# Reading the ClpS surface through a minibinder

A glutamate sits at the heart of our site, with methionines and aromatic rings around it. It belongs to ClpS, the bacterial adapter protein of the ATP-dependent Clp protease.

Here is the target: MSKAGTSESVKVKPQQTSQRPRPFKVLLHNDHYTSMEFVVYVLQAIFDKNGSEAQKIMLNVHQQGIGIAGIYPAAIAETKIDQVHKMAETDGFPLKCSMEPA

And here is our starting minibinder, 76 residues long: QNNYSEEANEAFKEIAYLFLEFWKKQDGLEADLKAEHMARETIRFFERRGNKEMIKVYKDILKVVEERVRRRRAEQ

The predicted pose of the binder on its target:
């Protein structure tokens, strides 16, 4: 008994792809009081940027008011934001970090 | 106490030069006072991390900024 191929159309029901997390951009905001060195440090320590990448993003923050530190699933993005704010508070900087859908 | 590589300190010095470049483009006492504050906070940042080389760099920057603050106050 040979099957005549799957002349039935592909299943129209959506596959369950809800396990794929929605990505979020994590953003650093300029405030004119946070040290440029601190911003680079945050990008390297929390966001795993190398020196060249961190400097480029820091310049975007300083010149454009905002820089994208990375893209992560929501839970990881929230953890990164908390780490930034704790590190900033410890060093006395008002650096703000936020997230938005990518 | 963290040890900093020569490469890391060269990168930090590039940032310090950018700080000076941006400050040179600013005019007025308010900009100078902001630069003075930022240099002091950057010194504190490196003090917490034990980077004596970068402390010296920013202390030298602070001296230059402080001189311009004094000059500008004498002009007002």

Every structure and outcome we discuss comes from computation, with nothing measured at the bench.

That glutamate is the target's Glu37. The binder's first helix runs past it toward target Met36, Leu59 and His62. The second reaches target Tyr33, Tyr41 and Asp91, and the third meets Glu37 itself.

## Leucine in place of Phe22, glutamate in place of Arg49

With these two mutations, predicted binding is far weaker than at the start. Binder Phe22 ordinarily rests against target Met36, Leu59, His62 and Gln63, while binder Arg49 pairs with target Asp91. The variant cannot be placed reliably. A lost ring or charge repulsion could be responsible, and we keep the starting design.

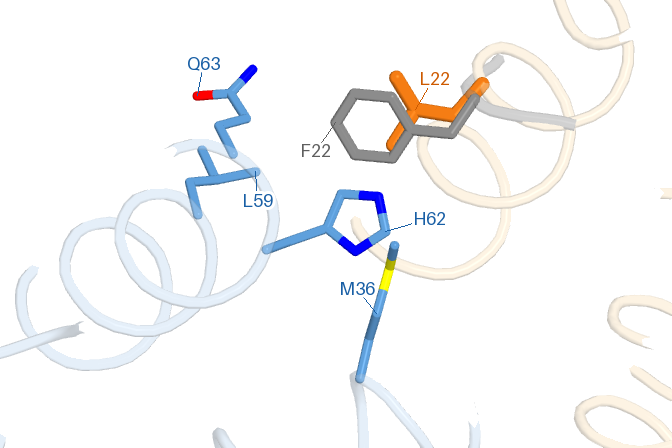
Leucine (orange) in place of Phe22 (gray), laid onto the earlier pose beside target Met36, Leu59, His62 and Gln63 (blue). Throughout, dashed lines are the polar contacts of just the one model drawn; a bond that most other predictions lack is treated as absent in the text.

## Methionine in place of Glu41, lysine in place of Arg49

This pair, on the second helix, is computed to be favorable. Methionine keeps the contact with target Phe93 and adds Gly92, perhaps suiting that ring better than an acid does. Lysine trades the salt bridge to target Asp91 for a hydrogen bond to target Tyr41. We cannot separate their effects, and both enter the running best.

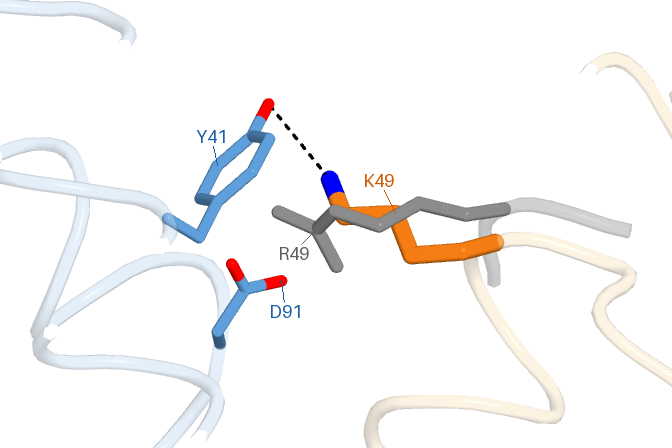
Lysine in place of Arg49, with target Tyr41 and Asp91.

## Serine in place of Lys34, arginine in place of Tyr58

Together these are expected to hurt badly, and we drop them. Binder Lys34 only grazes the target, but Tyr58, on the third helix, hydrogen-bonds to target Glu37. Arginine offers a complementary charge, yet no dependable arrangement emerges, so the tyrosine's shape may matter.

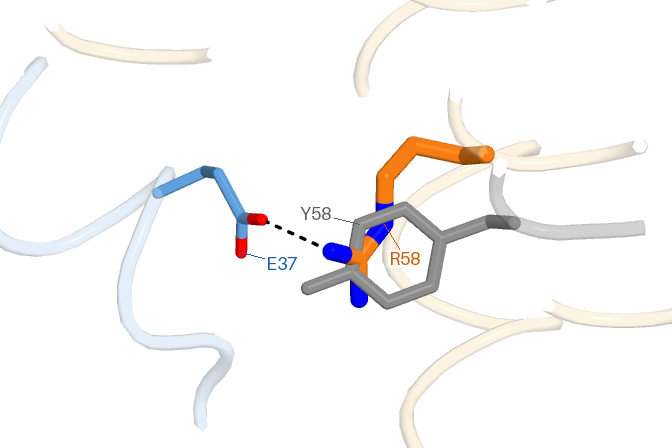
Arginine in place of Tyr58, with target Glu37.

## Valine in place of Phe12, alanine in place of Phe19

Predicted binding is greatly reduced, so neither mutation stays. These first-helix rings lie against target Glu37 and Met36, respectively. Shrinking both plausibly removes too much nonpolar surface, although the variant's own contacts are uncertain.

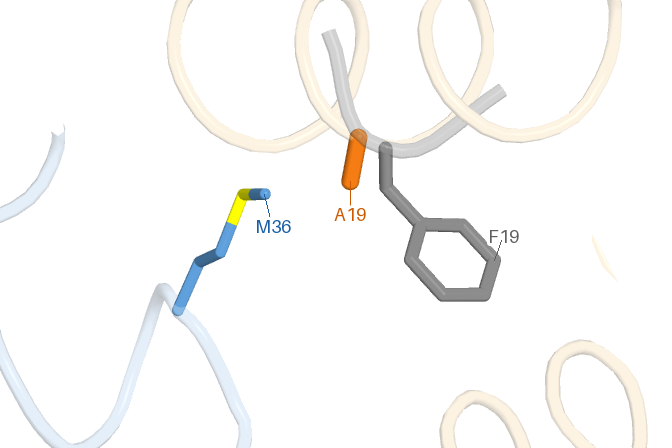
Alanine in place of Phe19, with target Met36.

## Lysine in place of Phe22

This single mutation is computed to be strongly unfavorable, and we discard it. A flexible, charged chain replaces the ring covering target Met36, Leu59 and His62. The binder's placement becomes unclear, probably because this largely nonpolar patch accommodates charge poorly.

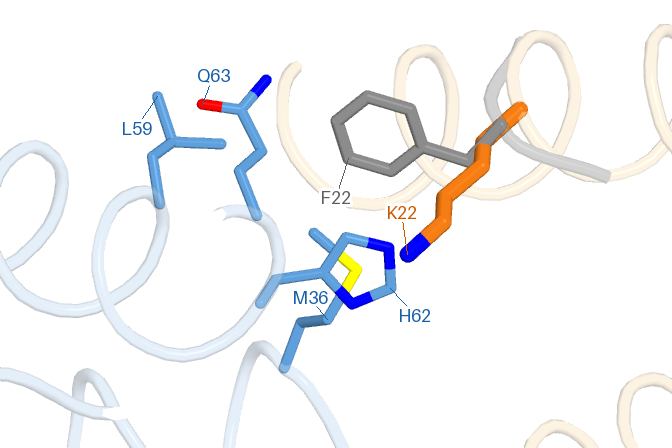
Lysine in place of Phe22, overlaid on the earlier pose with target Met36, Leu59, His62 and Gln63.

## Valine in place of Phe22

Valine also makes predicted binding much weaker, leaving the running best as it is. No convincing complex forms, so hydrophobicity alone seems insufficient. Valine is probably too short to span target Met36, Leu59 and His62, and its branching is less suited to a helix.

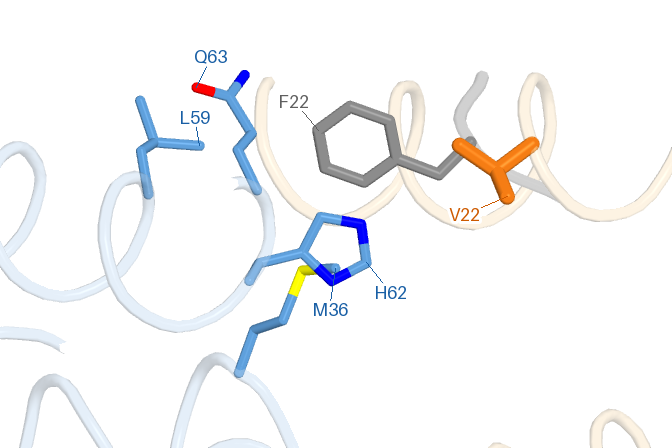
Valine in place of Phe22, with target Met36, Leu59, His62 and Gln63.

## Asparagine in place of Phe22, leucine in place of Lys34

This combination is expected to hurt severely, and we set it aside. We have no trustworthy new contacts to inspect. Given the single mutations at binder position 22, losing the ring could explain the result without any contribution from the leucine.

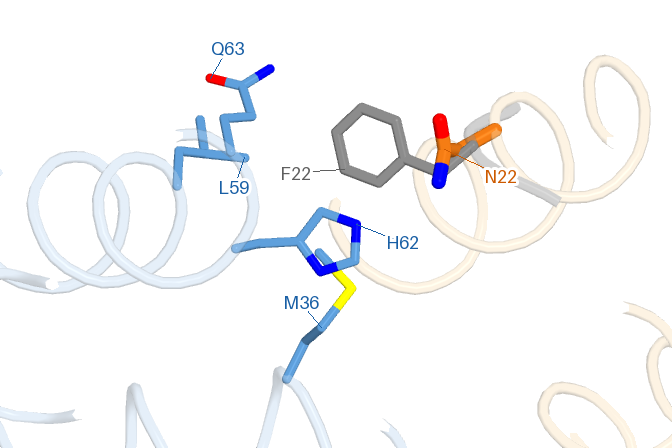
Asparagine in place of Phe22, superimposed on the earlier pose with target Met36, Leu59, His62 and Gln63.

## Leucine in place of Ala16, arginine in place of His37

Here predicted binding is sharply reduced, and neither is kept. Binder Ala16 sits just within reach of target Glu37, and binder His37 leans on target Tyr33. Leucine might crowd the glutamate, or arginine might fit the tyrosine poorly. The modelled complex is too uncertain to tell us which.

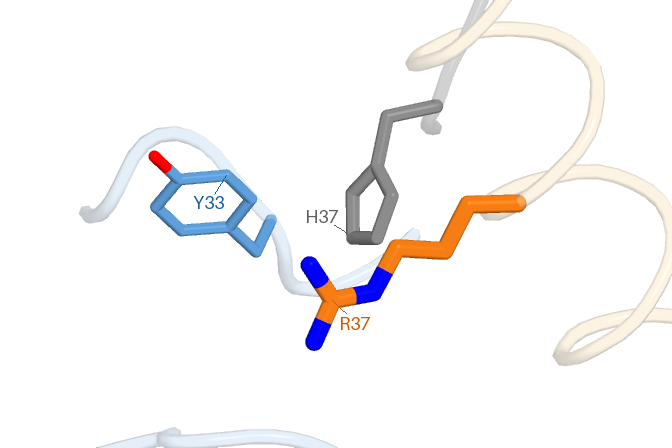
Arginine in place of His37, with target Tyr33.

## Leucine in place of Phe12

Predicted binding is improved, and this design becomes the running best. Leucine lies against target Glu37 just as phenylalanine does, so the contacts do not explain the gain. This first-helix position apparently has no need for an aromatic ring.

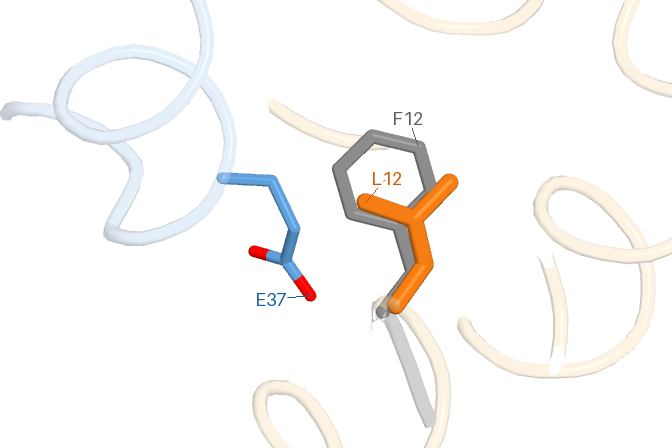
Leucine in place of Phe12, with target Glu37.

## Arginine in place of Met38, tyrosine in place of Thr42

These second-helix mutations are computed to be highly unfavorable, and we leave them behind. Binder Met38 lines the target loop from His32 to Ser35, and binder Thr42 hydrogen-bonds to that serine. The variant finds no clear seat, perhaps because added charge and bulk disturb a close fit.

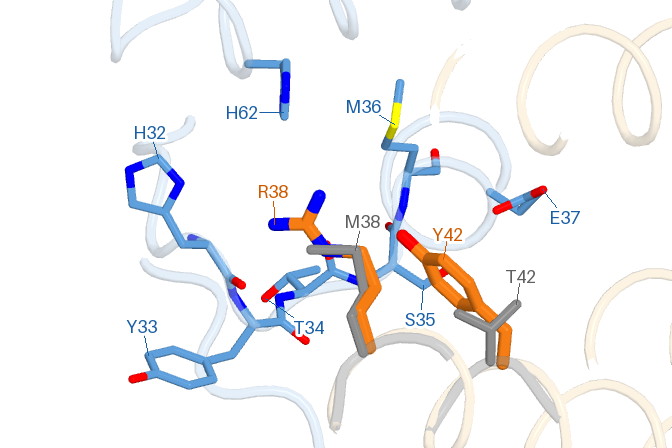
Arginine in place of Met38 and tyrosine in place of Thr42, laid onto the earlier pose with target His32 through Glu37 and His62.

## Glutamate in place of Asp27 and Met41, arginine in place of Lys49

With all three, predicted binding is stronger, and they join the running best. Binder Arg49 regains its salt bridge to target Asp91, while binder Glu41 touches target Phe93 but gives up Gly92. Position 27, in a binder loop, makes no lasting contact before or after.

Notice that we have reversed an earlier favorable pair, now with Leu12 and Glu27 in the binder. The salt bridge may help, but contacts alone cannot explain gains in both directions.

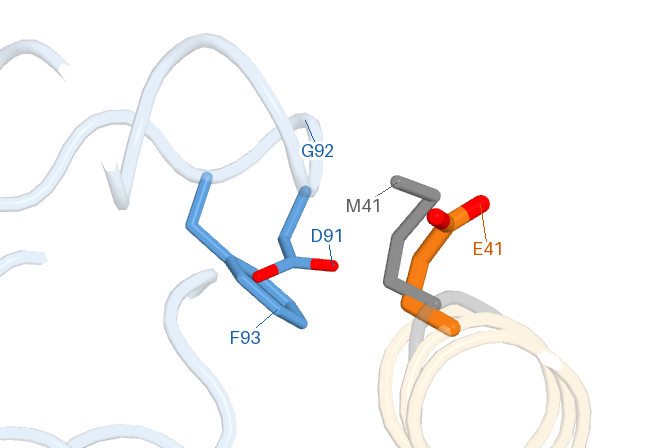
Glutamate in place of Met41, with target Asp91, Gly92 and Phe93.

## Tyrosine in place of Glu41, aspartate in place of Phe45

Predicted binding is far weaker, so we keep neither. Binder Phe45 nestles among target Phe38, Tyr41 and Phe93, and binder Glu41 also touches Phe93. The new geometry is unresolved, but putting a small acid among those rings is the likelier problem.

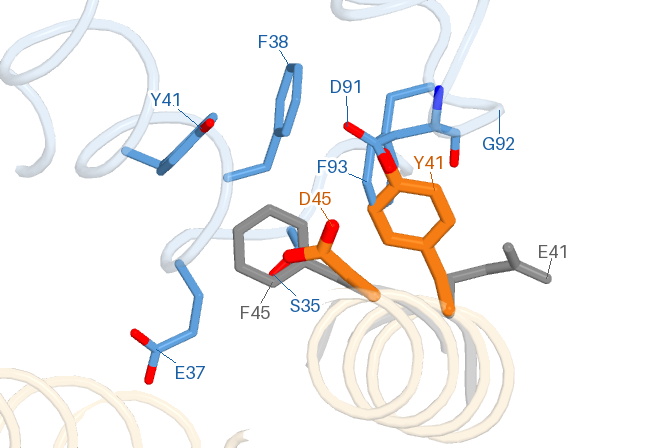
Aspartate in place of Phe45 and tyrosine in place of Glu41, overlaid on the earlier pose near target Phe38, Tyr41, Asp91 and Phe93.

## Glutamine in place of Phe22, lysine in place of Tyr58

These mutations are expected to hurt greatly, and the running best stands. Binder Gln22 hydrogen-bonds to target His62 but loses Met36, Leu59 and Gln63. Binder Lys58 forms a salt bridge with target Glu37, replacing the tyrosine's hydrogen bond. Attractive as these polar contacts look, they apparently cannot repay the loss of the rings.

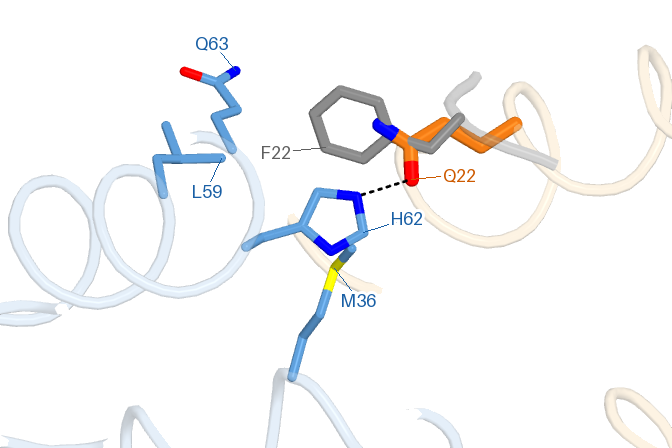
Glutamine in place of Phe22, with target Met36, Leu59, His62 and Gln63.

## Asparagine in place of Leu12, tyrosine in place of Phe45

This pair is computed to be very unfavorable and goes no further. Its position on the target is doubtful. Tyrosine's hydroxyl may fit poorly in the target's aromatic cluster. Alternatively, although binder Leu12 now only brushes target Glu37, asparagine could destabilize the first helix.

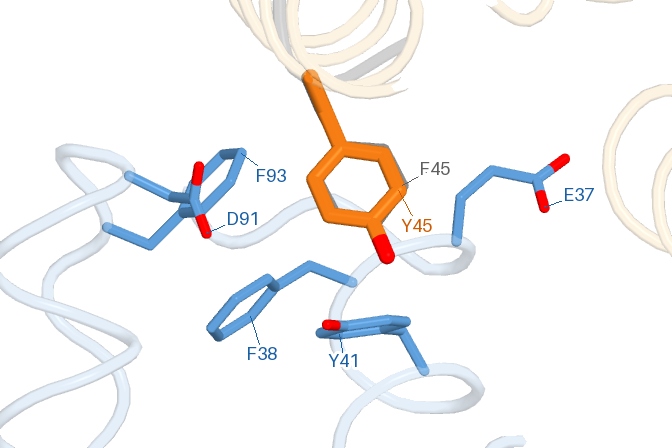
Tyrosine in place of Phe45, laid onto the earlier pose with target Glu37, Phe38, Tyr41, Asp91 and Phe93.

## Methionine in place of Arg48

This mutation alone leaves predicted binding greatly reduced, so arginine stays. From the second helix, Arg48 forms a salt bridge with target Asp91 and hydrogen-bonds to its backbone. Methionine merely skims target Thr90 and Asp91, suggesting that those polar interactions anchor this edge.

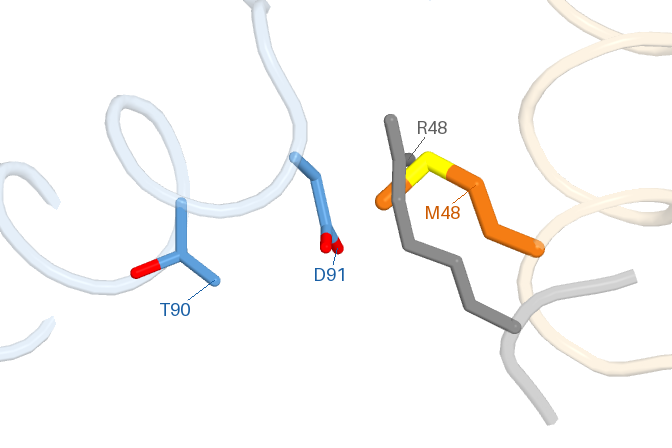
Methionine in place of Arg48, with target Thr90 and Asp91.

## Glutamate in place of Lys34

Predicted binding is essentially unchanged, and we retain lysine. The side chain's contact shifts from target Tyr33 to His32. Tolerating a charge reversal suggests that this second-helix position is peripheral.

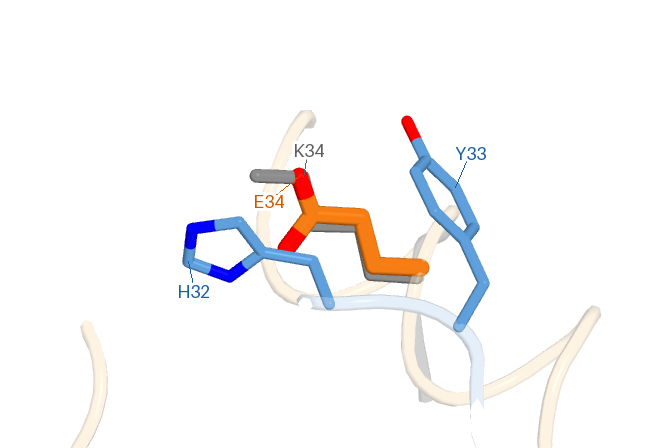
Glutamate in place of Lys34, with target His32 and Tyr33.

## The best design and what ClpS asks of a binder

Our best design overall is: QNNYSEEANEALKEIAYLFLEFWKKQEGLEADLKAEHMARETIRFFERRGNKEMIKVYKDILKVVEERVRRRRAEQ

It differs from the start only by leucine in place of Phe12 and glutamate in place of Asp27. Its predicted binding is nevertheless far stronger, and its interface is modelled with confidence.

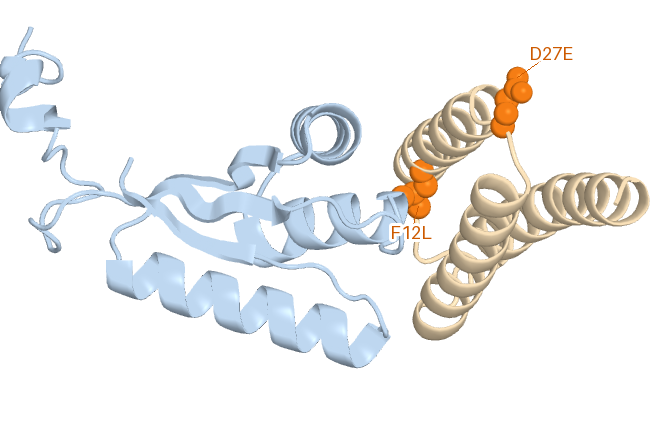
The final complex, with ClpS pale blue, the binder pale orange and side chains that differ from the start as orange spheres.

So what do the predictions favor? The clearest preferences come from single mutations: phenylalanine at binder position 22, across target Met36, Leu59 and His62, and arginine at 48, against target Asp91. Leucine is preferred to phenylalanine at binder position 12, while 34 accepts either charge.

Combined mutations give more tentative support to binder Phe45 in the aromatic cluster, Met38 and the small, polar Thr42 beside target Ser35, Tyr58 at target Glu37, and a positive side chain at 49 near target Tyr41. The predictions argue against crowding the target loop, removing the charge at binder position 48, or trading the rings at 22 and 45 for small or polar side chains, even when a new hydrogen bond is on offer.